# Substitutions in a minibinder against DndE

The target is the DNA sulfur modification protein DndE: MTLNKLHNTTIVSTELTHSRIKKLATKIGVSEDIISRLALGISIREGPVSDEWVPTKFNDEIIPESINSGKSLKGKTLFKNELALWMVLLSNKEGKMDSIEAARRKFILHWERGVEIITKEDNGEDWINLIASLYSPQDSQ

The starting design is a 69-residue minibinder: MSLFDEFDFSGFDDEDVLIIRQFYLIFSKYKKKGGKKLTPERRASFESRLKDMPPDLASIIRQILKKAS

Computed backbone of the complex, before any changes:
Amino acid sequence: MTLNKLHNTTIVSTELTHSRIKKLATKIGVSEDIISRLALGISIREGPVSDEWVPTKFNDEIIPESINSGKSLKGKTLFKNELALWMVLLSNKEGKMDSIEAARRKFILHWERGVEIITKEDNGEDWINLIASLYSPQDSQ
Amino acid sequence: MSLFDEFDFSGFDDEDVLIIRQFYLIFSKYKKKGGKKLTPERRASFESRLKDMPPDLASIIRQILKKAS
């Protein structure tokens, strides 16, 4: 598998995920690629993602009218110099990828699921509480 | 930055190291952009949550907060 192909590809999200990323980046004051890499790591840590997974819009969630497309993100921007590591992490959770396109589809699913996880855990508090929520051994309420 | 050269990540999965790196970047930019200061109340609240984490992870997060403050 030629890793350079993933650097040169573009991944595209849903409009819902685009809206979520933009809101998170604005609220925290960091670039959208930092949000995206965090989301990717969180989702892969969670485990495999179903090929049928789709984002679920929450109550009172509004997609601004200015957002009329998914977010486009180049592999070079997302993976930087760590693409080989991201491929190992993905394969450890998902099994061997049969093609670059299969890996690309799984990265998109993890990207969107990770953004949803962050959005769900964002309760208006500081990012300090987000990391606590991700790593706290929380049982059912 | 030398964050990962200064911290001992022995025993951590690579996914966790990548996630922790992004949080460090977030905290660093948070200070630079004049974000909310880490008040004693916010620190105390966060410490309450840290008690439920694995101890070696909590230790690294505390060190990140020290460097970011």

The site is mostly helical. Binder helix 1 runs across target Ile34, Leu38 and Ile42 and reaches target Leu85 and Leu89, while helices 2 and 3 meet the target stretch from Trp127 to Tyr135. Target Arg45, Glu82 and Asp126 offer charged partners.

All structures and effects on binding described here are inferred by computation, not observed in experiments. Every substitution is in the binder, and each variant is compared with the parent sequence, meaning the best design up to that point.

## 1. p.Arg49His

Arg49, in helix 2, rests against target Ala132 and hydrogen-bonds to target Ser133. With histidine here the variant ranks about level, and the parent sequence stays. His49 still touches Ala132 and hydrogen-bonds to target Asn129 instead, so one polar contact may simply stand in for another.

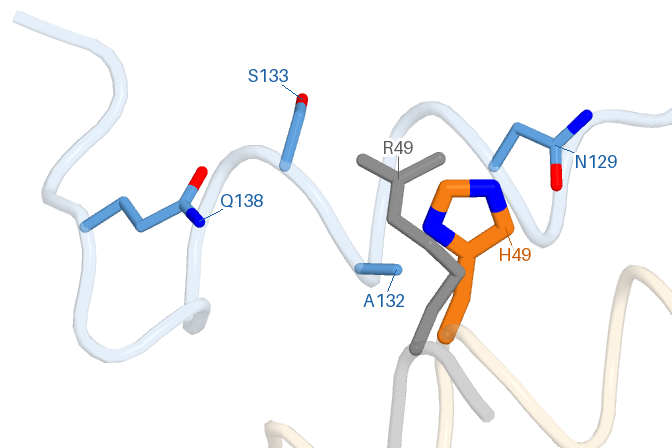
p.Arg49His near target Asn129, Ala132 and Ser133, with the old side chain in gray, the new one in orange and target residues in blue. In every panel, a dashed line is a polar contact in that particular model; the description keeps to bonds found in a majority of the models.

## 2. p.Ile19Glu

Ile19, in helix 1, sits against target Gly41, Ile42 and Arg45. Glutamate is predicted to destabilize the complex and is not kept. No reliable binding mode emerges. Despite the nearby arginine, this spot probably needs a nonpolar side chain, since covering a charge costs it favorable contacts with water.

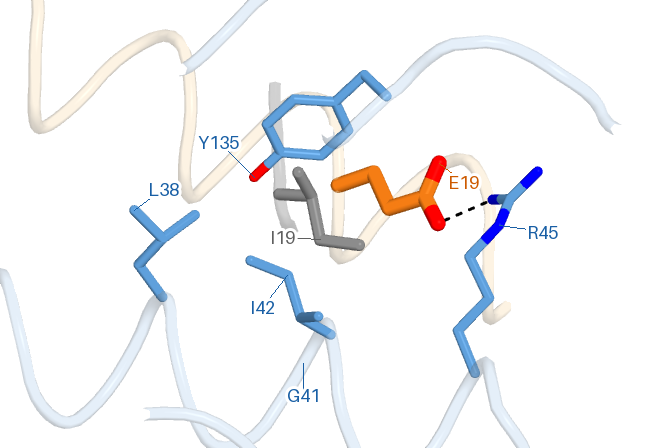
p.Ile19Glu with target Gly41, Ile42 and Arg45.

## 3. p.Gln22Ile + p.Ile26Val

In helix 1, Gln22 lies along target Arg37 and Leu38, and Ile26 nestles among target Ile28, Val30, Ile34 and Trp127. The calculation disfavors the pair, leaving the parent sequence in place. The binder's placement becomes uncertain. Losing a polar group beside Arg37 or a methyl group from the hydrophobic cluster could each be responsible.

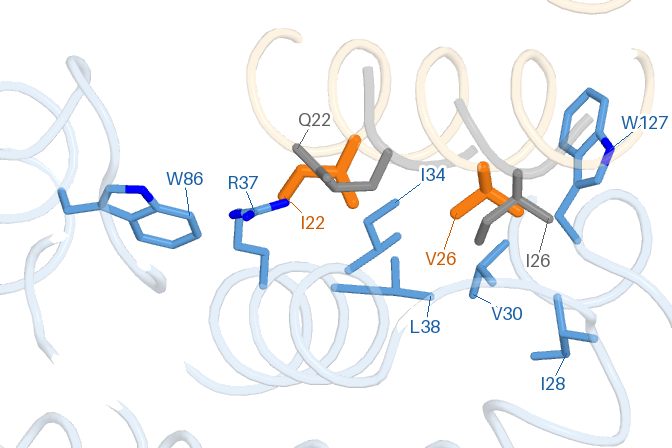
p.Gln22Ile + p.Ile26Val with target Ile28, Val30, Ile34, Arg37, Leu38 and Trp127.

## 4. p.Phe23Ile + p.Phe46Met

Phe23 of helix 1 contacts target Leu38, Trp127, Leu130, Ile131 and Leu134. Phe46 of helix 2 covers target Ile128, Ile131 and Ala132. The ranking is essentially unchanged, and neither substitution is adopted.

Ile23 touches target Ile131 and Tyr135, Met46 retains only Ile128, and binder Ile20 comes against Tyr135. Both replacements are sizable and hydrophobic, which may let the interface adjust.

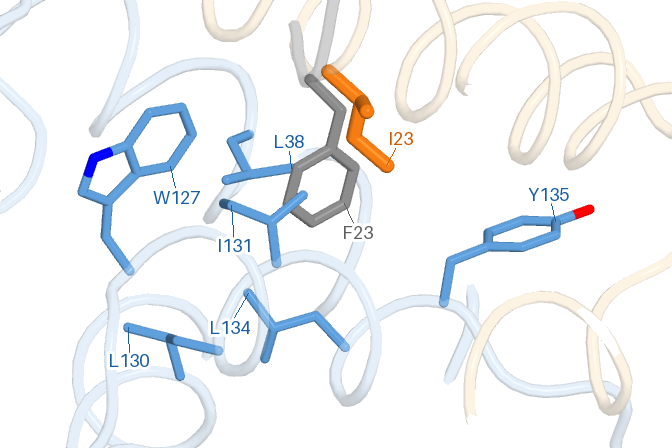
p.Phe23Ile with target Leu38, Trp127, Ile131, Leu134 and Tyr135.

## 5. p.Leu57Val

Leu57, in helix 3, leans on target Tyr135. Valine is predicted to stabilize the complex, and this variant becomes the parent sequence. Val57 keeps the contact, and binder Ile19 and Phe23 now reach Tyr135 too. The shorter side chain plausibly lets the tyrosine settle closer to helix 1.

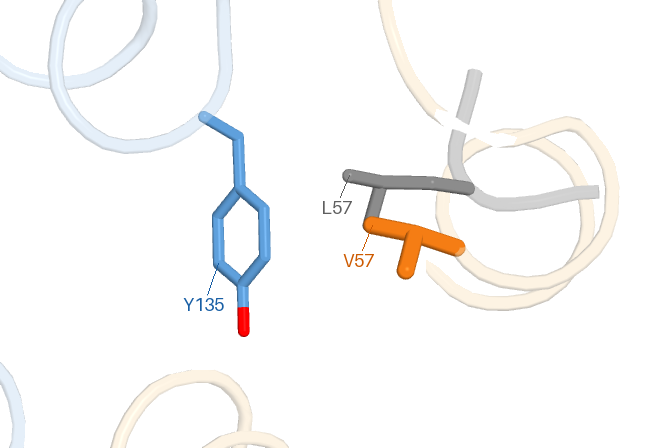
p.Leu57Val beside target Tyr135.

## 6. p.Phe27Tyr + p.Lys36Leu

In the new parent sequence, Phe27 of helix 1 meets target Trp127, Ile128 and Ile131. Loop residue Lys36 touches target Ile28, Gly29 and Trp127, with a backbone hydrogen bond to the tryptophan. This variant ranks lower and is dropped.

Tyr27 loses Ile131, while Leu36 contacts Trp127 and Ile128 without the hydrogen bond. A hydroxyl may suit this nonpolar patch poorly, or the loop may be less well anchored.

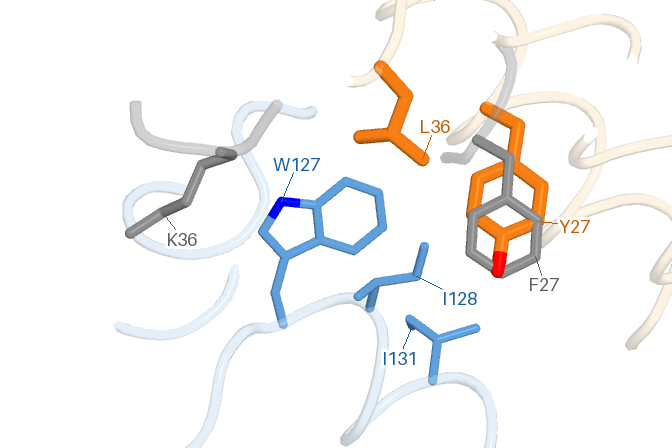
p.Phe27Tyr + p.Lys36Leu with target Trp127, Ile128 and Ile131, the old binder superimposed on the new pose.

## 7. p.Phe23Ile + p.Val57Lys

Phe23 now contacts target Leu38, Ile131, Leu134 and Tyr135, and Val57 also touches Tyr135. The combination is disfavored by the calculation, so both residues stay.

Ile23 keeps only Ile131 and Tyr135, Lys57 finds no lasting partner, and binder Asp16 loses its hydrogen bond to Tyr135. Because Ile23 is tolerated in variant 4, lysine is the likelier cause, though the backgrounds differ and neither substitution is isolated.

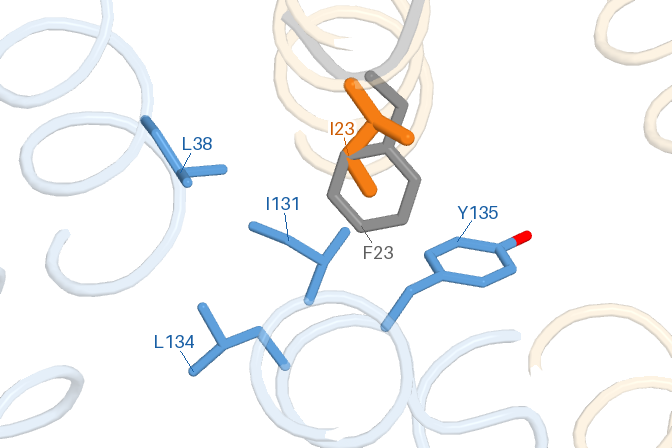
p.Phe23Ile with target Leu38, Ile131, Leu134 and Tyr135.

## 8. p.Gln22Phe + p.Ser45Glu

Gln22 hydrogen-bonds to target Arg37 and touches target Leu38, while Ser45 in helix 2 hydrogen-bonds to target Asn129. The variant ranks far lower and is discarded. Its binding geometry cannot be assigned with confidence. A phenyl ring cannot replace glutamine's hydrogen bond and may crowd the site, but the new charge at 45 could also contribute.

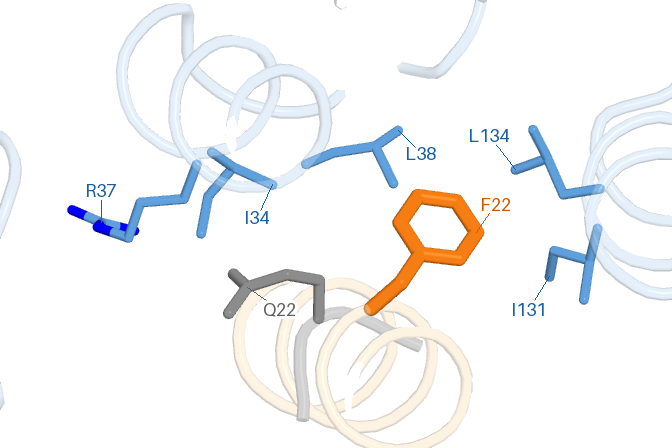
p.Gln22Phe with target Ile34, Arg37 and Leu38.

## 9. p.Lys29Ile

Lys29, at the end of helix 1, hydrogen-bonds to the backbone of target Gly29. Isoleucine is predicted to destabilize the complex, and lysine is retained.

Ile29 contacts target Val30 and Ile34, but the whole binder shifts. Binder Asp16 loses its salt bridge to target Arg45 and its hydrogen bond to target Tyr135, while binder Glu15 leaves target Leu89. The new hydrophobic contact apparently comes at the expense of the fit elsewhere.

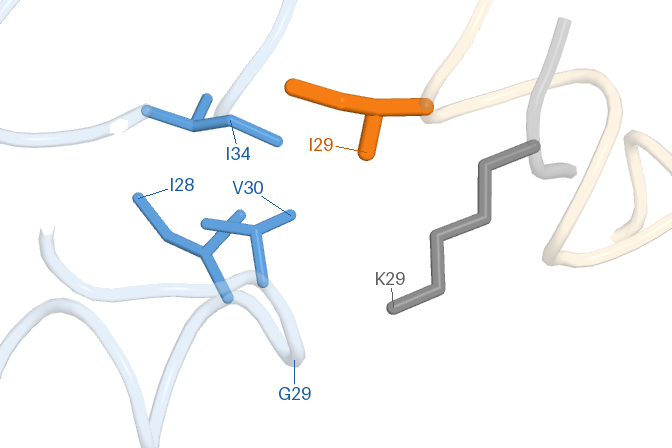
p.Lys29Ile with target Gly29, Val30 and Ile34.

## 10. p.Ile20Asn

Ile20, in helix 1, only grazes target Tyr135. The calculation strongly disfavors asparagine, so the parent sequence stands. No dependable pose results, which such a marginal contact does not explain. Ile20 may support the binder's own fold, and asparagine is both polar and a poor helix former.

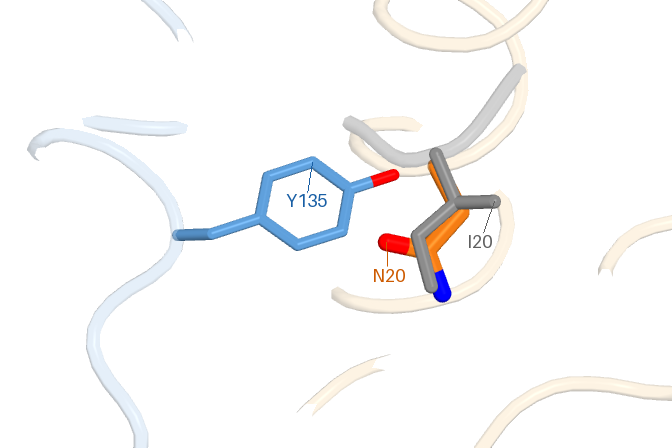
p.Ile20Asn near target Tyr135.

## 11. p.Ile19Arg + p.Lys36Arg

Ile19 lies against target Gly41, Ile42, Arg45 and Tyr135. Lys36 touches target Ile28 and Gly29 and makes its backbone hydrogen bond to target Trp127. Together the arginines are predicted to destabilize the complex severely, and neither is kept.

The model cannot settle on a placement. Arg19 would bring a bulky positive group next to target Arg45, and variant 2 already suggests that charge is unwelcome here. The conservative change at 36 cannot be cleared, however.

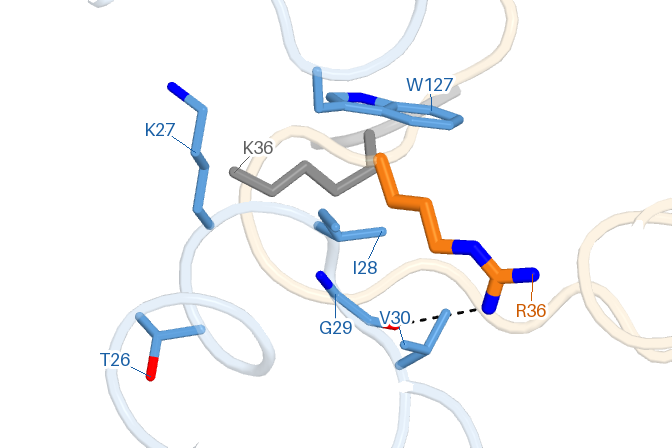
p.Lys36Arg with target Lys27, Ile28, Gly29 and Trp127.

## 12. p.Asp14Leu + p.Tyr30Asn

Asp14, in helix 1, lies against target Leu85 and Leu89. Loop residue Tyr30 touches target Ile28, Gly29 and Trp127 and hydrogen-bonds to the backbones of the first two. This variant ranks far higher and takes over as the parent sequence.

Leu14 contacts target Val88 and Leu89, replacing a charge on a nonpolar patch. The smaller Asn30 keeps the Ile28 hydrogen bond and the Trp127 contact, and binder Ile26 gains target Val30. Either substitution could drive the gain. It comes despite losing the bonds from binder Asp16 to target Arg45 and from binder Lys29 to target Gly29, so neither looks essential.

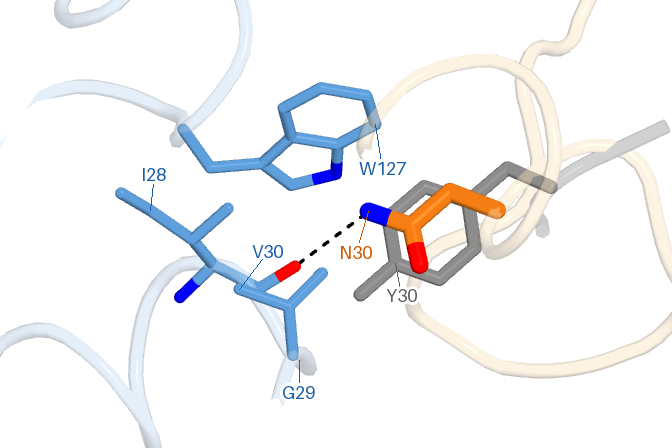
p.Tyr30Asn with target Ile28, Gly29, Val30 and Trp127.

## 13. p.Phe23Glu + p.Arg42Asn

Phe23 occupies the patch formed by target Leu38, Ile131, Leu134 and Tyr135. Arg42, in helix 2, lies along target Asp126, Trp127 and Ile128 and forms a salt bridge with the aspartate. The pair is heavily disfavored and is not carried forward. No convincing arrangement is found. Burying a carboxylate and removing a salt bridge are both plausible causes.

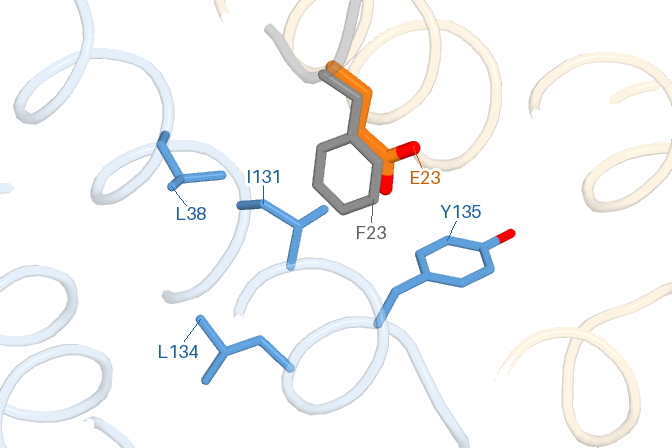
p.Phe23Glu with target Leu38, Ile131, Leu134 and Tyr135.

## 14. p.Phe23Ala

Here Phe23 changes alone, from the same seat among target Leu38, Ile131, Leu134 and Tyr135. Alanine is predicted to destabilize the complex greatly, so phenylalanine stays.

Ala23 reaches only target Trp127 and Ile131, and binder Phe27 loses target Ile128 and Ile131. The salt bridge from binder Asp16 to target Arg45 returns without rescuing the variant. A methyl group probably leaves too much empty space, whereas the isoleucine of variant 4 supplies more bulk.

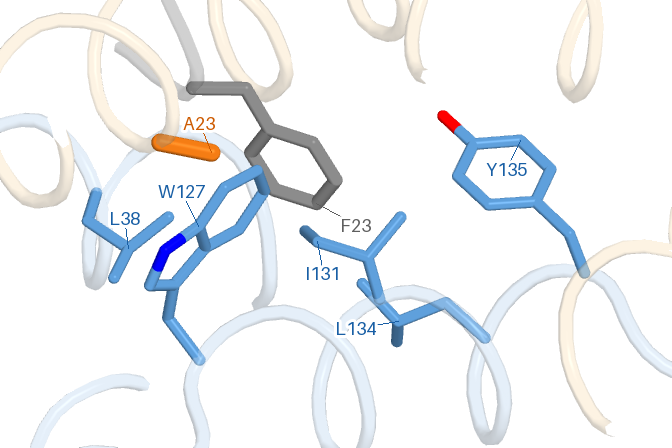
p.Phe23Ala with target Leu38, Trp127, Ile131, Leu134 and Tyr135.

## 15. p.Gln22Lys + p.Lys29Tyr

Gln22 still hydrogen-bonds to target Arg37 and touches target Leu38, while Lys29 now just brushes target Ile34. The variant falls far below the parent sequence and is set aside. Its pose is unresolved. Lys22 may be repelled by Arg37, and Tyr29 may disturb the end of the helix. As in variants 3 and 8, the effect at position 22 cannot be separated from the accompanying substitution.

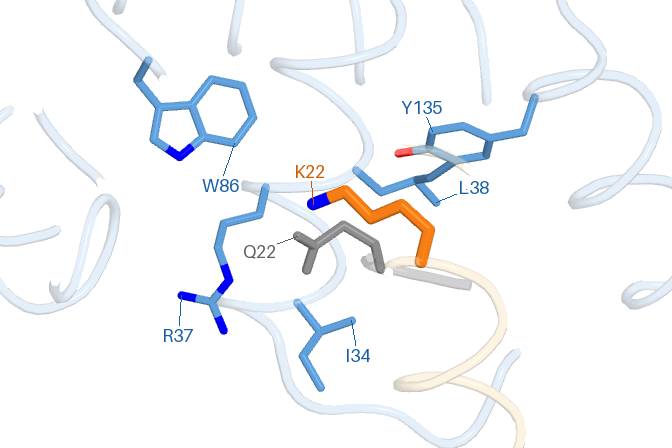
p.Gln22Lys with target Ile34, Arg37 and Leu38.

## 16. p.Arg42Leu + p.Asp52Pro

Arg42 pairs with target Asp126 and touches target Trp127 and Ile128. Asp52, in helix 2, makes only glancing contact with target Tyr135 and Ser136. The calculation strongly disfavors this combination, and the parent sequence is unchanged.

Leu42 touches Asp126 and Ile128 but cannot form a salt bridge, and Pro52 has no persistent target contact. Binder Lys36 pairs with Asp126 instead, giving up its hydrogen bonds to target Lys27 and Trp127. The cost could come from this rearrangement or from proline distorting helix 2.

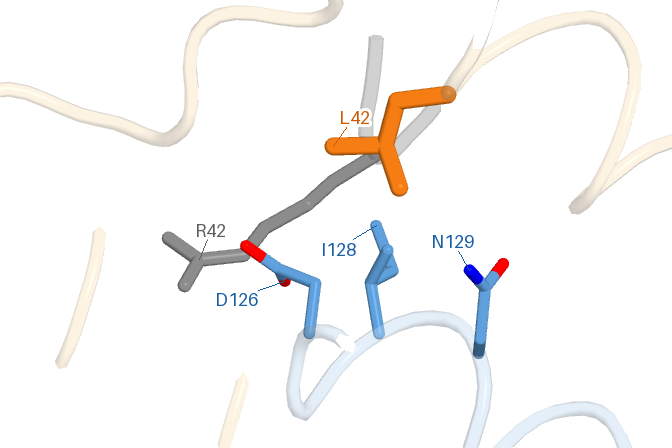
p.Arg42Leu with target Asp126, Ile128 and Asn129, the old binder superimposed on the new pose.

## 17. p.Ser45Ile + p.Met53Phe

Ser45 hydrogen-bonds to target Asn129, and loop residue Met53 lies over target Ala132, Tyr135 and Ser136. The substitutions are predicted to stabilize the complex, making this variant the parent sequence.

Ile45 trades the hydrogen bond for nonpolar contact with target Ile128, and Phe53 keeps methionine's partners. Extra hydrophobic coverage and a stiffer ring beside Tyr135 could both help, but their shares are unknown.

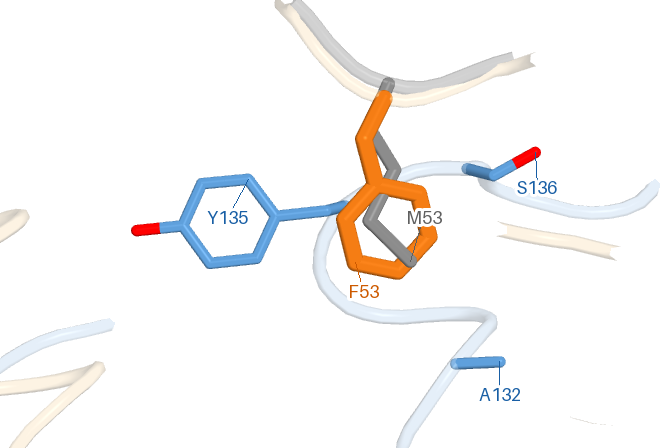
p.Met53Phe with target Ala132, Tyr135 and Ser136.

## What DndE wants from a binder

The best design overall is variant 17, which carries p.Asp14Leu + p.Tyr30Asn + p.Ser45Ile + p.Met53Phe + p.Leu57Val. It ranks far higher than the start and has a confidently predicted interface.

Its sequence is: MSLFDEFDFSGFDLEDVLIIRQFYLIFSKNKKKGGKKLTPERRAIFESRLKDFPPDVASIIRQILKKAS

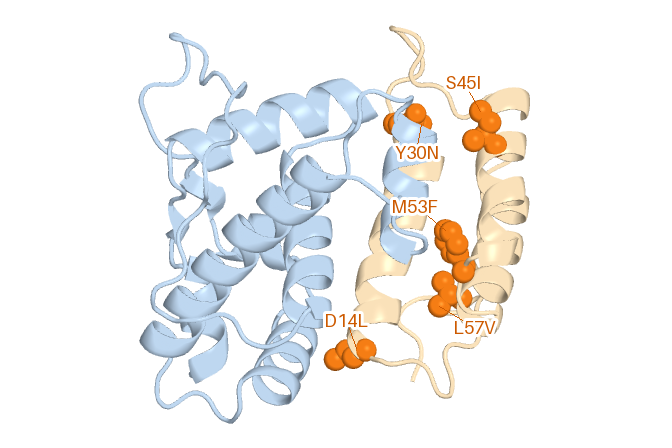
The final complex, with the target in pale blue, the binder in pale orange and side chains that differ from the start as orange spheres.

The predictions favor a hydrophobic face on binder helix 1, with Ile19 against target Gly41 and Ile42 and a large nonpolar residue at 23 against target Leu38 and Ile131. Binder Ile26 and Phe27 extend this face to target Trp127. Around target Tyr135, the compact binder Val57 is favored over leucine.

Paired substitutions give less certain support to binder Leu14 on the target's Leu85, Val88 and Leu89 patch, the small polar Asn30 in the loop, Ile45 against target Ile128, and Phe53 beside target Tyr135. Binder Gln22 and Arg42, the polar partners of target Arg37 and Asp126, also look worth keeping, as does Lys36, although none is tested alone.

The calculations argue against charge at binder position 19, and probably at 23 and 57. They also disfavor alanine at 23, asparagine at 20 despite its minimal target contact, and isoleucine at 29, where added nonpolar contact comes with a displaced binder.